The target was ribosomal silencing factor RsfS from Bifidobacteriaceae, a member of a protein family that hinders protein synthesis by keeping the two ribosomal subunits apart. The site posed a mixed chemical problem. Leucines, isoleucine and aromatic rings offered greasy surface that rewards close packing, but acidic side chains lay among them, and an acid left facing a greasy or negatively charged partner is costly. A binder had to cover the first without neglecting the second.

Target sequence: MAALESSVNAIRIAAAAADRLKATNCQAFDVSNLLGITDAMLIVSASNERQVLAVSEEIEKDLYLKDNKRKPISREGLELAQWVLLDFGDFVIHIMHEEAREFYRLERLWNDCPAIDLQLPEHSEDDEHSDDGDDGNNSDDGDYGYDAQNGDQESER

The starting binder, a 70-residue helical miniprotein, met this surface mainly with its first two helices: DLRKAIEKYADAFNEQPSGPLYHIILMIAKRGSKESKKITLEILEKNKEKAKDPEAFEKLIEEVRKEYNQ

Modelled complex:
Amino acid sequence: MAALESSVNAIRIAAAAADRLKATNCQAFDVSNLLGITDAMLIVSASNERQVLAVSEEIEKDLYLKDNKRKPISREGLELAQWVLLDFGDFVIHIMHEEAREFYRLERLWNDCPAIDLQLPEHSEDDEHSDDGDDGNNSDDGDYGYDAQNGDQESER
Amino acid sequence: DLRKAIEKYADAFNEQPSGPLYHIILMIAKRGSKESKKITLEILEKNKEKAKDPEAFEKLIEEVRKEYNQ
Repeated sequence: MAALESSVNAIRIAAAAADRLKATNCQAFDVSNLLGITDAMLIVSASNERQVLAVSEEIEKDLYLKDNKRKPISREGLELAQWVLLDFGDFVIHIMHEEAREFYRLERLWNDCPAIDLQLPEHSEDDEHSDDGDDGNNSDDGDYGYDAQNGDQESER
Repeated sequence: DLRKAIEKYADAFNEQPSGPLYHIILMIAKRGSKESKKITLEILEKNKEKAKDPEAFEKLIEEVRKEYNQ
């Protein structure tokens, strides 16, 4: 075990805060052996810029209130809210818009690192990703044209 | 593999410079070993030659070089 228990505890507090605001794909990795410069990384996804900012704020608030008034050393990315980085020194937190998460795929760099169990509550009853959106509609409303009716035979209501 | 991670971050920074990528790369240099700093400089110098925003790379390289020389 390379990551400090204090870092793991803080990561769990942060993940709970993100989960409360409906962040998704929350993953954390013990990167202490790979990078040697921080113990852990948490990555969470949000569906829009407003949620990215809200999750970032909730994480900072919870860590301050619940983890010995811990404050980040640095914040990056708040202006565009596509990828916010909160650097706490011992750990780093990434709050990413879903599109940025898919584009960068940062967690692939840490696939061989031990995962940190976030101990989040189960969400199976919510089925939080019902992402079977409308598929297959070439979806432009094919205009059915008009009917070249002669006169006014309309059968409608 | 640290070298592969740094290469990936540098490639991403070359495509879209951003504050978070700038910070990650600089964090590795500030907190990493002398060898990590050397690897980071090597990769950044290589990528700068083909970067769309060489000024962004040069700014980052200057900061990393400062850390290496300490």

Structures and binding effects alike were computed, never measured in an experiment. Each candidate below was compared with the reference, meaning the best design up to that point.

The first candidate carried M27L/R31I, two replacements in helix 2 of the binder. Met27 had packed on target Ile37 and Val92. Arg31 had packed on Ile37, formed a salt bridge with Asp87 and hydrogen-bonded to the backbone of Gly89. Predicted binding was essentially unchanged, so the starting design remained the reference. The binder shifted in the model: Leu27 now met Leu35 and Trp110, while Ile31 met Leu34, Leu35 and Trp110. The new greasy contacts may have roughly paid for the lost charge pairing.

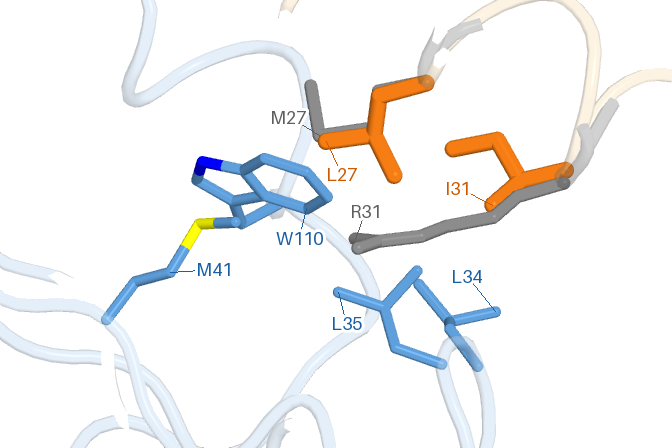
M27L/R31I with the old binder laid onto the new pose: old side chains gray, new ones orange, and target residues Leu34, Leu35, Met41 and Trp110 blue. Dashes in these pictures mark polar contacts in a single prediction; the discussion ignores those that don't recur across predictions.

M27R took the same helix 2 position in a different direction, replacing the Met27 that packed on Ile37 and Val92 with a long, positively charged side chain. The modelled interface improved, and M27R was carried forward. Arg27 formed salt bridges with target Asp39 and Asp87, hydrogen-bonded to the backbone of Gly89 and still packed on Val92. The pose shifted, and neighbouring Arg31 exchanged its salt bridge with Asp87 for ones with Asp39 and Asp90. A likely reason is that positive charge suits this acidic part of the target.

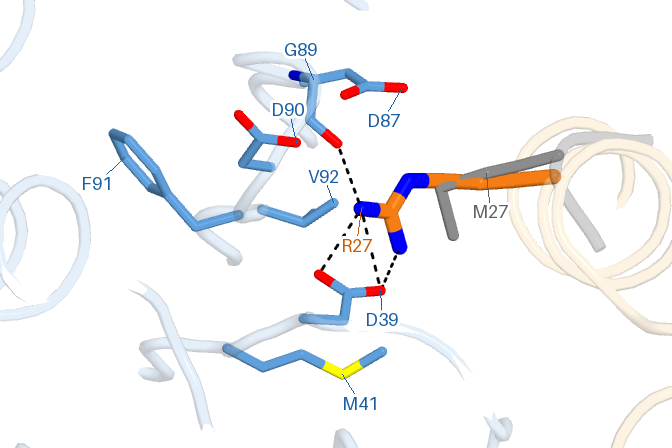
M27R, shown with target residues Asp39, Met41, Asp87, Gly89, Asp90, Phe91 and Val92.

The next candidate combined Q16K/H23Y. Gln16, in the loop after helix 1, had only grazed Phe103 and Tyr104. His23, in helix 2, had packed on Glu76, Leu85 and Asp87, with a hydrogen bond to Asp87. The pair was predicted to improve binding and joined the reference. Tyr23 kept all of the histidine's contacts and added Ser74; Lys16 packed on Phe103, and its backbone hydrogen-bonded to Tyr104. Tyrosine's larger ring, still able to hydrogen-bond, may have helped, but the two replacements were not separated.

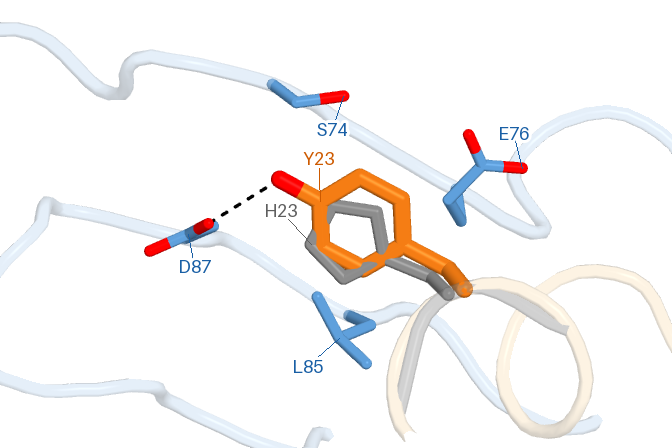
H23Y, shown with target residues Ser74, Glu76, Leu85 and Asp87.

L2K changed a residue near the start of helix 1, where Leu2 had packed on target Leu35. Predicted binding was sharply reduced, and the reference stayed as it was. Lys2 made only slight contact with Leu34 and Leu35. Farther away, Arg27 lost its salt bridge with Asp39 and its packing on Val92. A charged side chain probably suits this leucine-rich patch poorly.

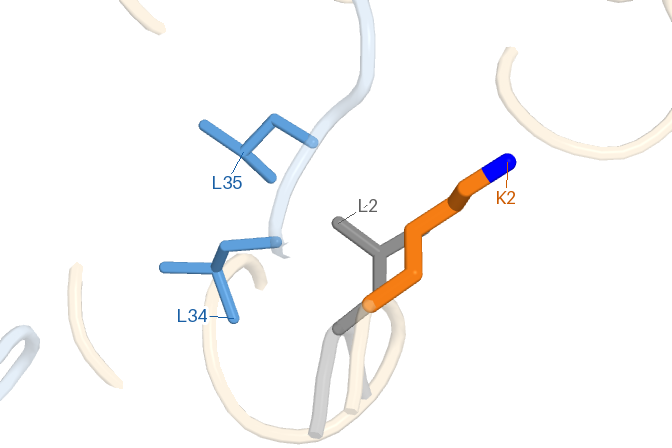
L2K, shown with target residues Leu34 and Leu35.

With Leu2 still in place, P20E was tried at the start of helix 2. Pro20 had packed on Glu76, Gly77, Trp83 and Leu85. The modelled interface deteriorated, and the replacement was dropped. Glu20 kept only the contact with Trp83. Placing a negative charge in a spot that had bordered target Glu76, while giving up greasy contact, is a plausible cause.

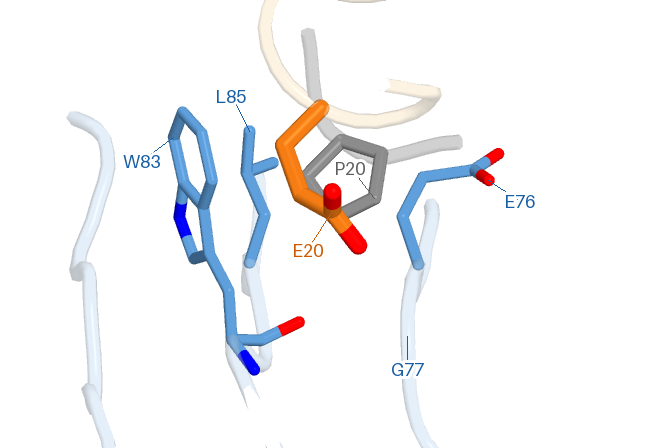
P20E, shown with target residues Glu76, Gly77, Trp83 and Leu85.

E15K/P20T/R27Y altered three places at once. Glu15, late in helix 1, had packed on Phe103; Pro20 had covered Glu76, Gly77, Trp83 and Leu85; Arg27 had paired with Asp39 and Asp87, hydrogen-bonded to the backbone of Gly89, and packed on Asp87 and Val92. Binding was predicted to be severely impaired, leaving the reference unchanged. The model could not place this candidate reliably, so its contacts explain nothing, and the blame cannot be divided among the three.

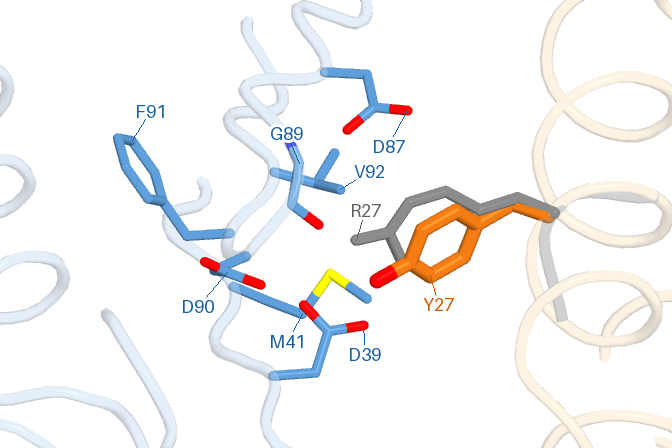
R27Y laid onto the earlier design's pose, with target residues Asp39, Met41, Asp87, Gly89, Asp90, Phe91 and Val92.

K16I/Y23K/R27N was another triple. In the reference, Lys16 packed on Phe103 and used its backbone to hydrogen-bond to Tyr104. Tyr23 packed on Ser74, Glu76, Leu85 and Asp87, with a hydrogen bond to Asp87, and Arg27 held the acidic contacts just described. The modelled interface deteriorated greatly, and none of the three was kept. Ile16 had no lasting contact, Lys23 hydrogen-bonded to Ser74 but lost Leu85, and Asn27 only brushed Asp87. Asparagine is shorter than arginine and uncharged, which may account for part of the loss.

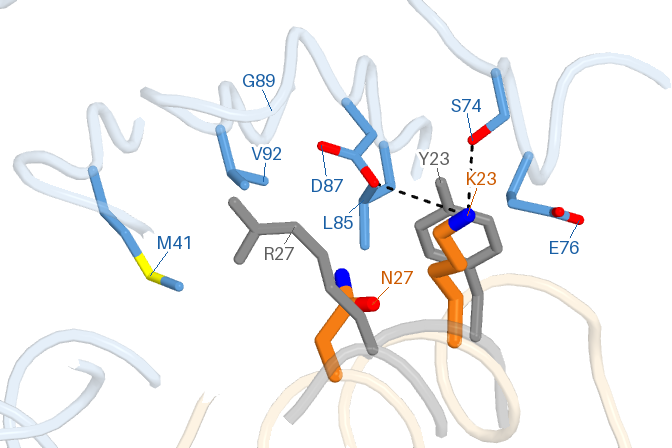
Y23K and R27N, shown with target residues Met41, Ser74, Glu76, Leu85, Asp87, Gly89 and Val92.

A12V was a small change in the middle of helix 1, where Ala12 had lightly touched Tyr104. Predicted binding was reduced, so Ala12 stayed. Val12 did pack more fully on Tyr104, but Glu15 lost Phe103, Ile28 lost Leu35, and Ile24 left Met41 for Trp83, Leu85 and His94. Valine's bulk, branched close to the backbone, may have disturbed more packing than it added.

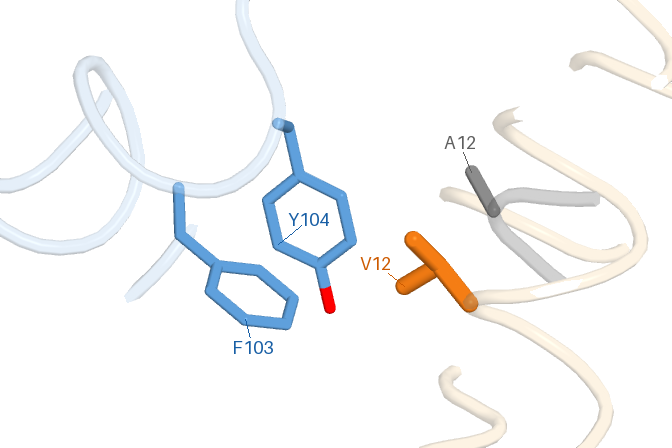
A12V, shown with target residues Phe103 and Tyr104.

Y23R tested position 23 by itself, exchanging the tyrosine that packed on Ser74, Glu76, Leu85 and Asp87 and hydrogen-bonded to Asp87. The replacement was predicted to impair binding badly, and Tyr23 remained. Arg23 gained a salt bridge with Glu76 and still packed on Leu85, but it lost Ser74 and Asp87. The binder also shifted, costing Leu2, Ala5 and Glu15 their contacts. The new charge pair apparently did not make up for the missing aromatic ring.

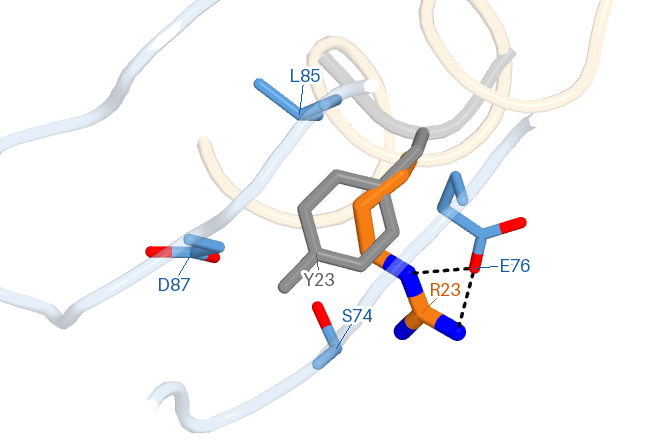
Y23R, shown with target residues Ser74, Glu76, Leu85 and Asp87.

A12T/K16R/I24P came next. Ala12 had barely met Tyr104, Lys16 had packed on Phe103 with its backbone hydrogen-bonded to Tyr104, and Ile24, in helix 2, had packed on Met41. The outcome was a large loss in predicted binding, and the reference was retained. No dependable placement emerged, so the contacts cannot be compared. Proline within a helix generally disrupts its hydrogen bonding, which makes I24P a suspect, though not a proven one.

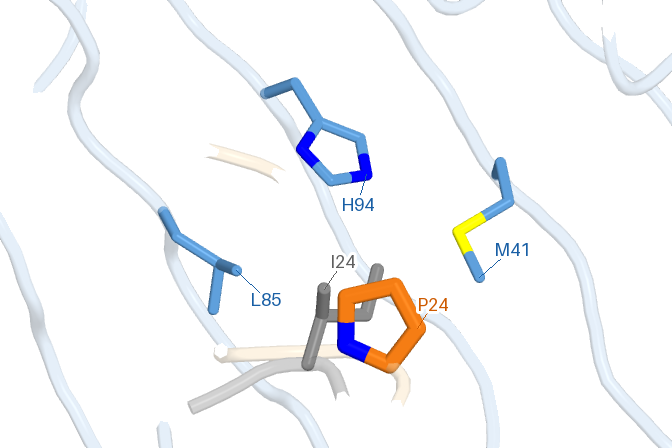
I24P laid onto the earlier design's pose, with target residues Met41, Leu85 and His94.

L2P returned to the beginning of helix 1 and the leucine that packed on Leu35. Here proline would sit near a helix end rather than in its middle. The modelled interface improved, and L2P entered the reference. Pro2 kept the contact with Leu35, while Tyr9 gained Leu106 and Ile24 gained Leu85. Because proline is also apolar, it could plausibly serve this greasy patch where lysine had not.

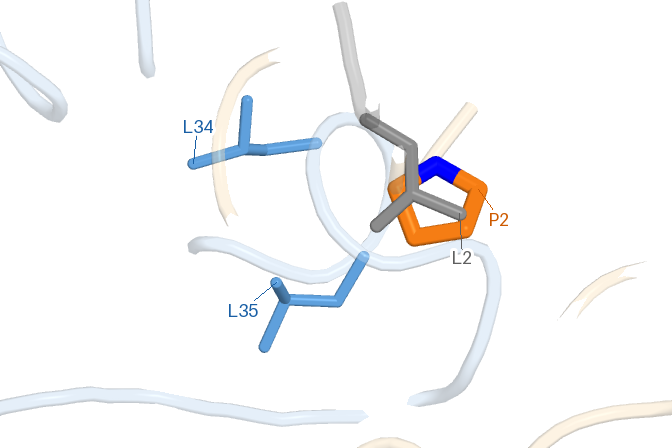
L2P, shown with target residues Leu34 and Leu35.

D1S/A12L/I24L built on that design. Asp1 had made a backbone-to-backbone hydrogen bond with target Asn33, Ala12 had packed on Tyr104, and Ile24 had packed on Met41 and Leu85. Predicted binding was improved, and all three replacements were carried forward. Ser1 had no lasting contact, but Leu12 packed on Leu109, and Leu24 reached Trp83, Leu85 and His94. Lys16 now hydrogen-bonded through its side chain to the backbone of Phe103. The broader greasy contact of Leu24 may have contributed, but no single replacement can be credited.

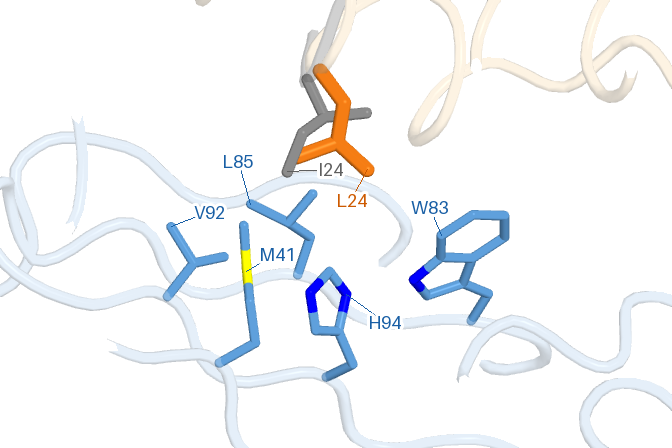
I24L, shown with target residues Met41, Trp83, Leu85, Val92 and His94.

Y9T/R31K changed both helices. Tyr9 had packed on Leu109 and hydrogen-bonded to Trp110; Arg31 had packed on Ile37 and hydrogen-bonded to the backbone of Gly89. Predicted binding fell steeply, and both original residues stayed. Thr9 scarcely reached Leu109 and lost Trp110, while Lys31 kept Ile37 but lost Gly89. Threonine's small side chain cannot replace tyrosine's ring, a likely part of the problem, though the pair was not separated.

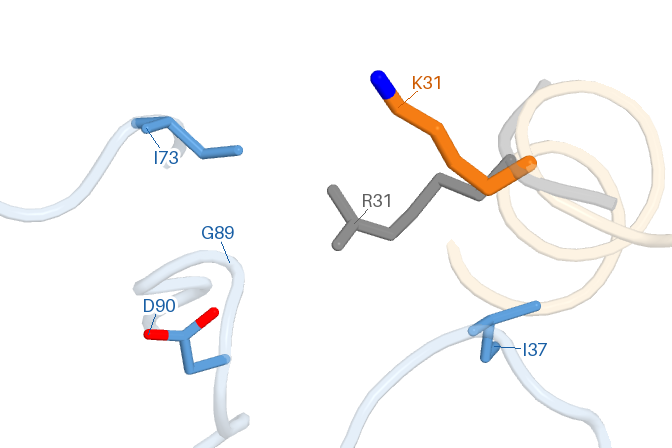
R31K, shown with target residues Ile37, Ile73, Gly89 and Asp90.

A5T added a methyl and a hydroxyl group in helix 1, at an alanine that packed on Leu34. The modelled interface deteriorated markedly, and Ala5 was kept. Thr5 still packed on Leu34, so that contact does not explain the result. Elsewhere, Lys16 lost its side-chain hydrogen bond to Phe103, Ser18 lost Tyr104, and Arg31 lost its hydrogen bond to Gly89. The added size or polarity may have been unwelcome, but the contacts do not settle which.

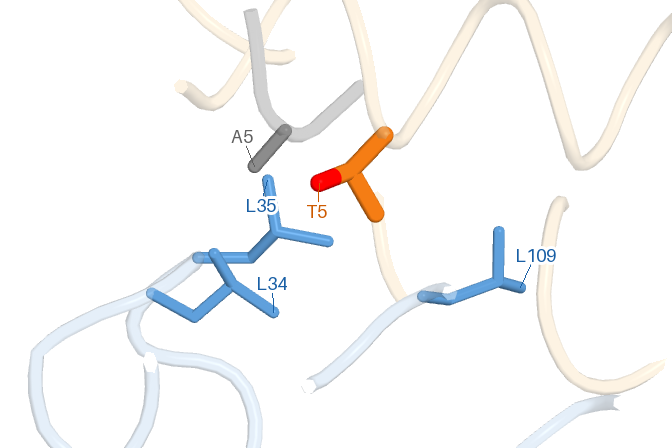
A5T, shown with target residues Leu34, Leu35 and Leu109.

R31F replaced the arginine that packed on Ile37 and hydrogen-bonded to the backbone of Gly89. It was predicted to impair binding, and Arg31 remained in the reference. Phe31 only skimmed Gly36 and Ile37. Phenylalanine's side chain cannot form the lost hydrogen bond, and here its ring found little packing in return, which probably explains the decline.

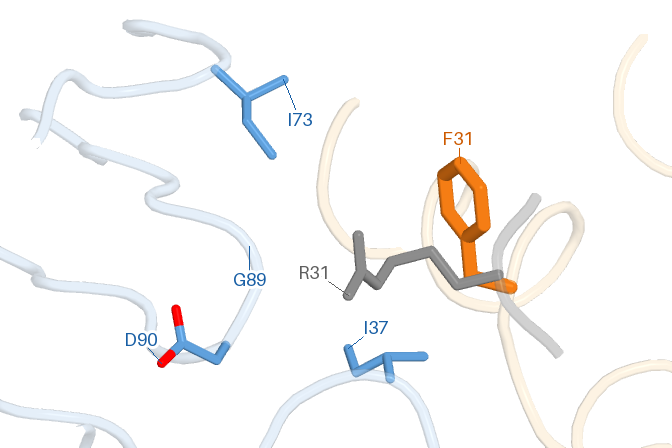
R31F, shown with target residues Ile37, Ile73, Gly89 and Asp90.

R27I tested the arginine that packed on Asp87 and Val92, formed a salt bridge with Asp87 and hydrogen-bonded to the backbone of Gly89. Predicted binding was greatly reduced, so Arg27 was retained. Ile27 packed on Ile37 but gave up every one of the arginine's contacts. An apolar side chain cannot answer the charge of Asp87, the most likely reason for the loss.

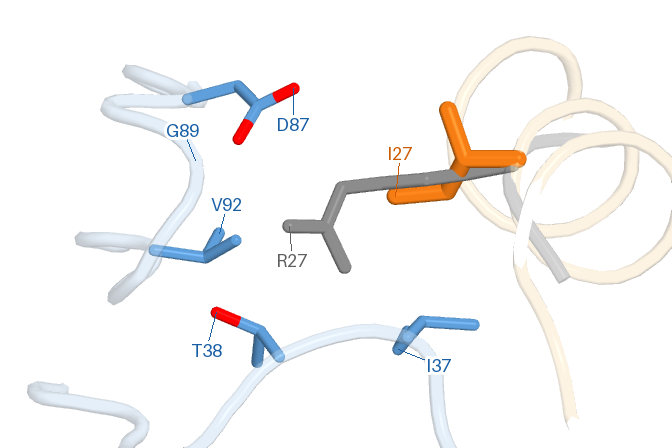
R27I, shown with target residues Ile37, Thr38, Asp87, Gly89 and Val92.

The best design overall was therefore the one that introduced D1S/A12L/I24L, which also carried L2P, Q16K, H23Y and M27R. Its predicted binding was far better than that of the starting design: SPRKAIEKYADLFNEKPSGPLYYLILRIAKRGSKESKKITLEILEKNKEKAKDPEAFEKLIEEVRKEYNQ

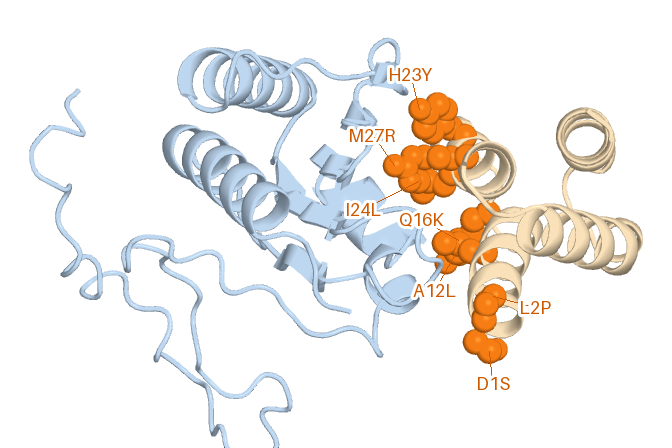
The whole final complex, with the target pale blue, the binder pale orange, and side chains that differ from the start shown as orange spheres.

What this target wants, according to the predictions, is a binder that treats its greasy and acidic regions differently. Along helix 1, they favor an apolar residue at position 2 facing Leu35, and small Ala5 beside Leu34. Tyr9 appears valuable against Leu109 and Trp110, although its replacement was tested only alongside another. At position 12, leucine belonged to a successful combination while valine alone did not help, so size by itself is a poor guide. Lys16 is a reasonable choice beside Phe103 and Tyr104, but its own contribution was never isolated.

In helix 2, the predictions favor Pro20 over glutamate near Trp83 and Leu85, and tyrosine over arginine at position 23, where a ring packs and a hydrogen bond reaches Asp87. Leu24 suits the surface formed by Trp83, Leu85 and His94, with the caution that it arrived with other replacements. Arg27 has the clearest support: it improved the starting design when introduced and weakened the later one when removed, fitting its salt bridge with Asp87. Arg31 also looks worth keeping in this setting, where it joins Ile37 to the backbone of Gly89.

The predictions advise against charge on the leucine patch, negative charge near Glu76, and apolar substitutes for Arg27 beside Asp87. They also suggest caution with proline inside helix 2, and with judging any replacement by its own contacts alone, since several losses appeared elsewhere in the interface.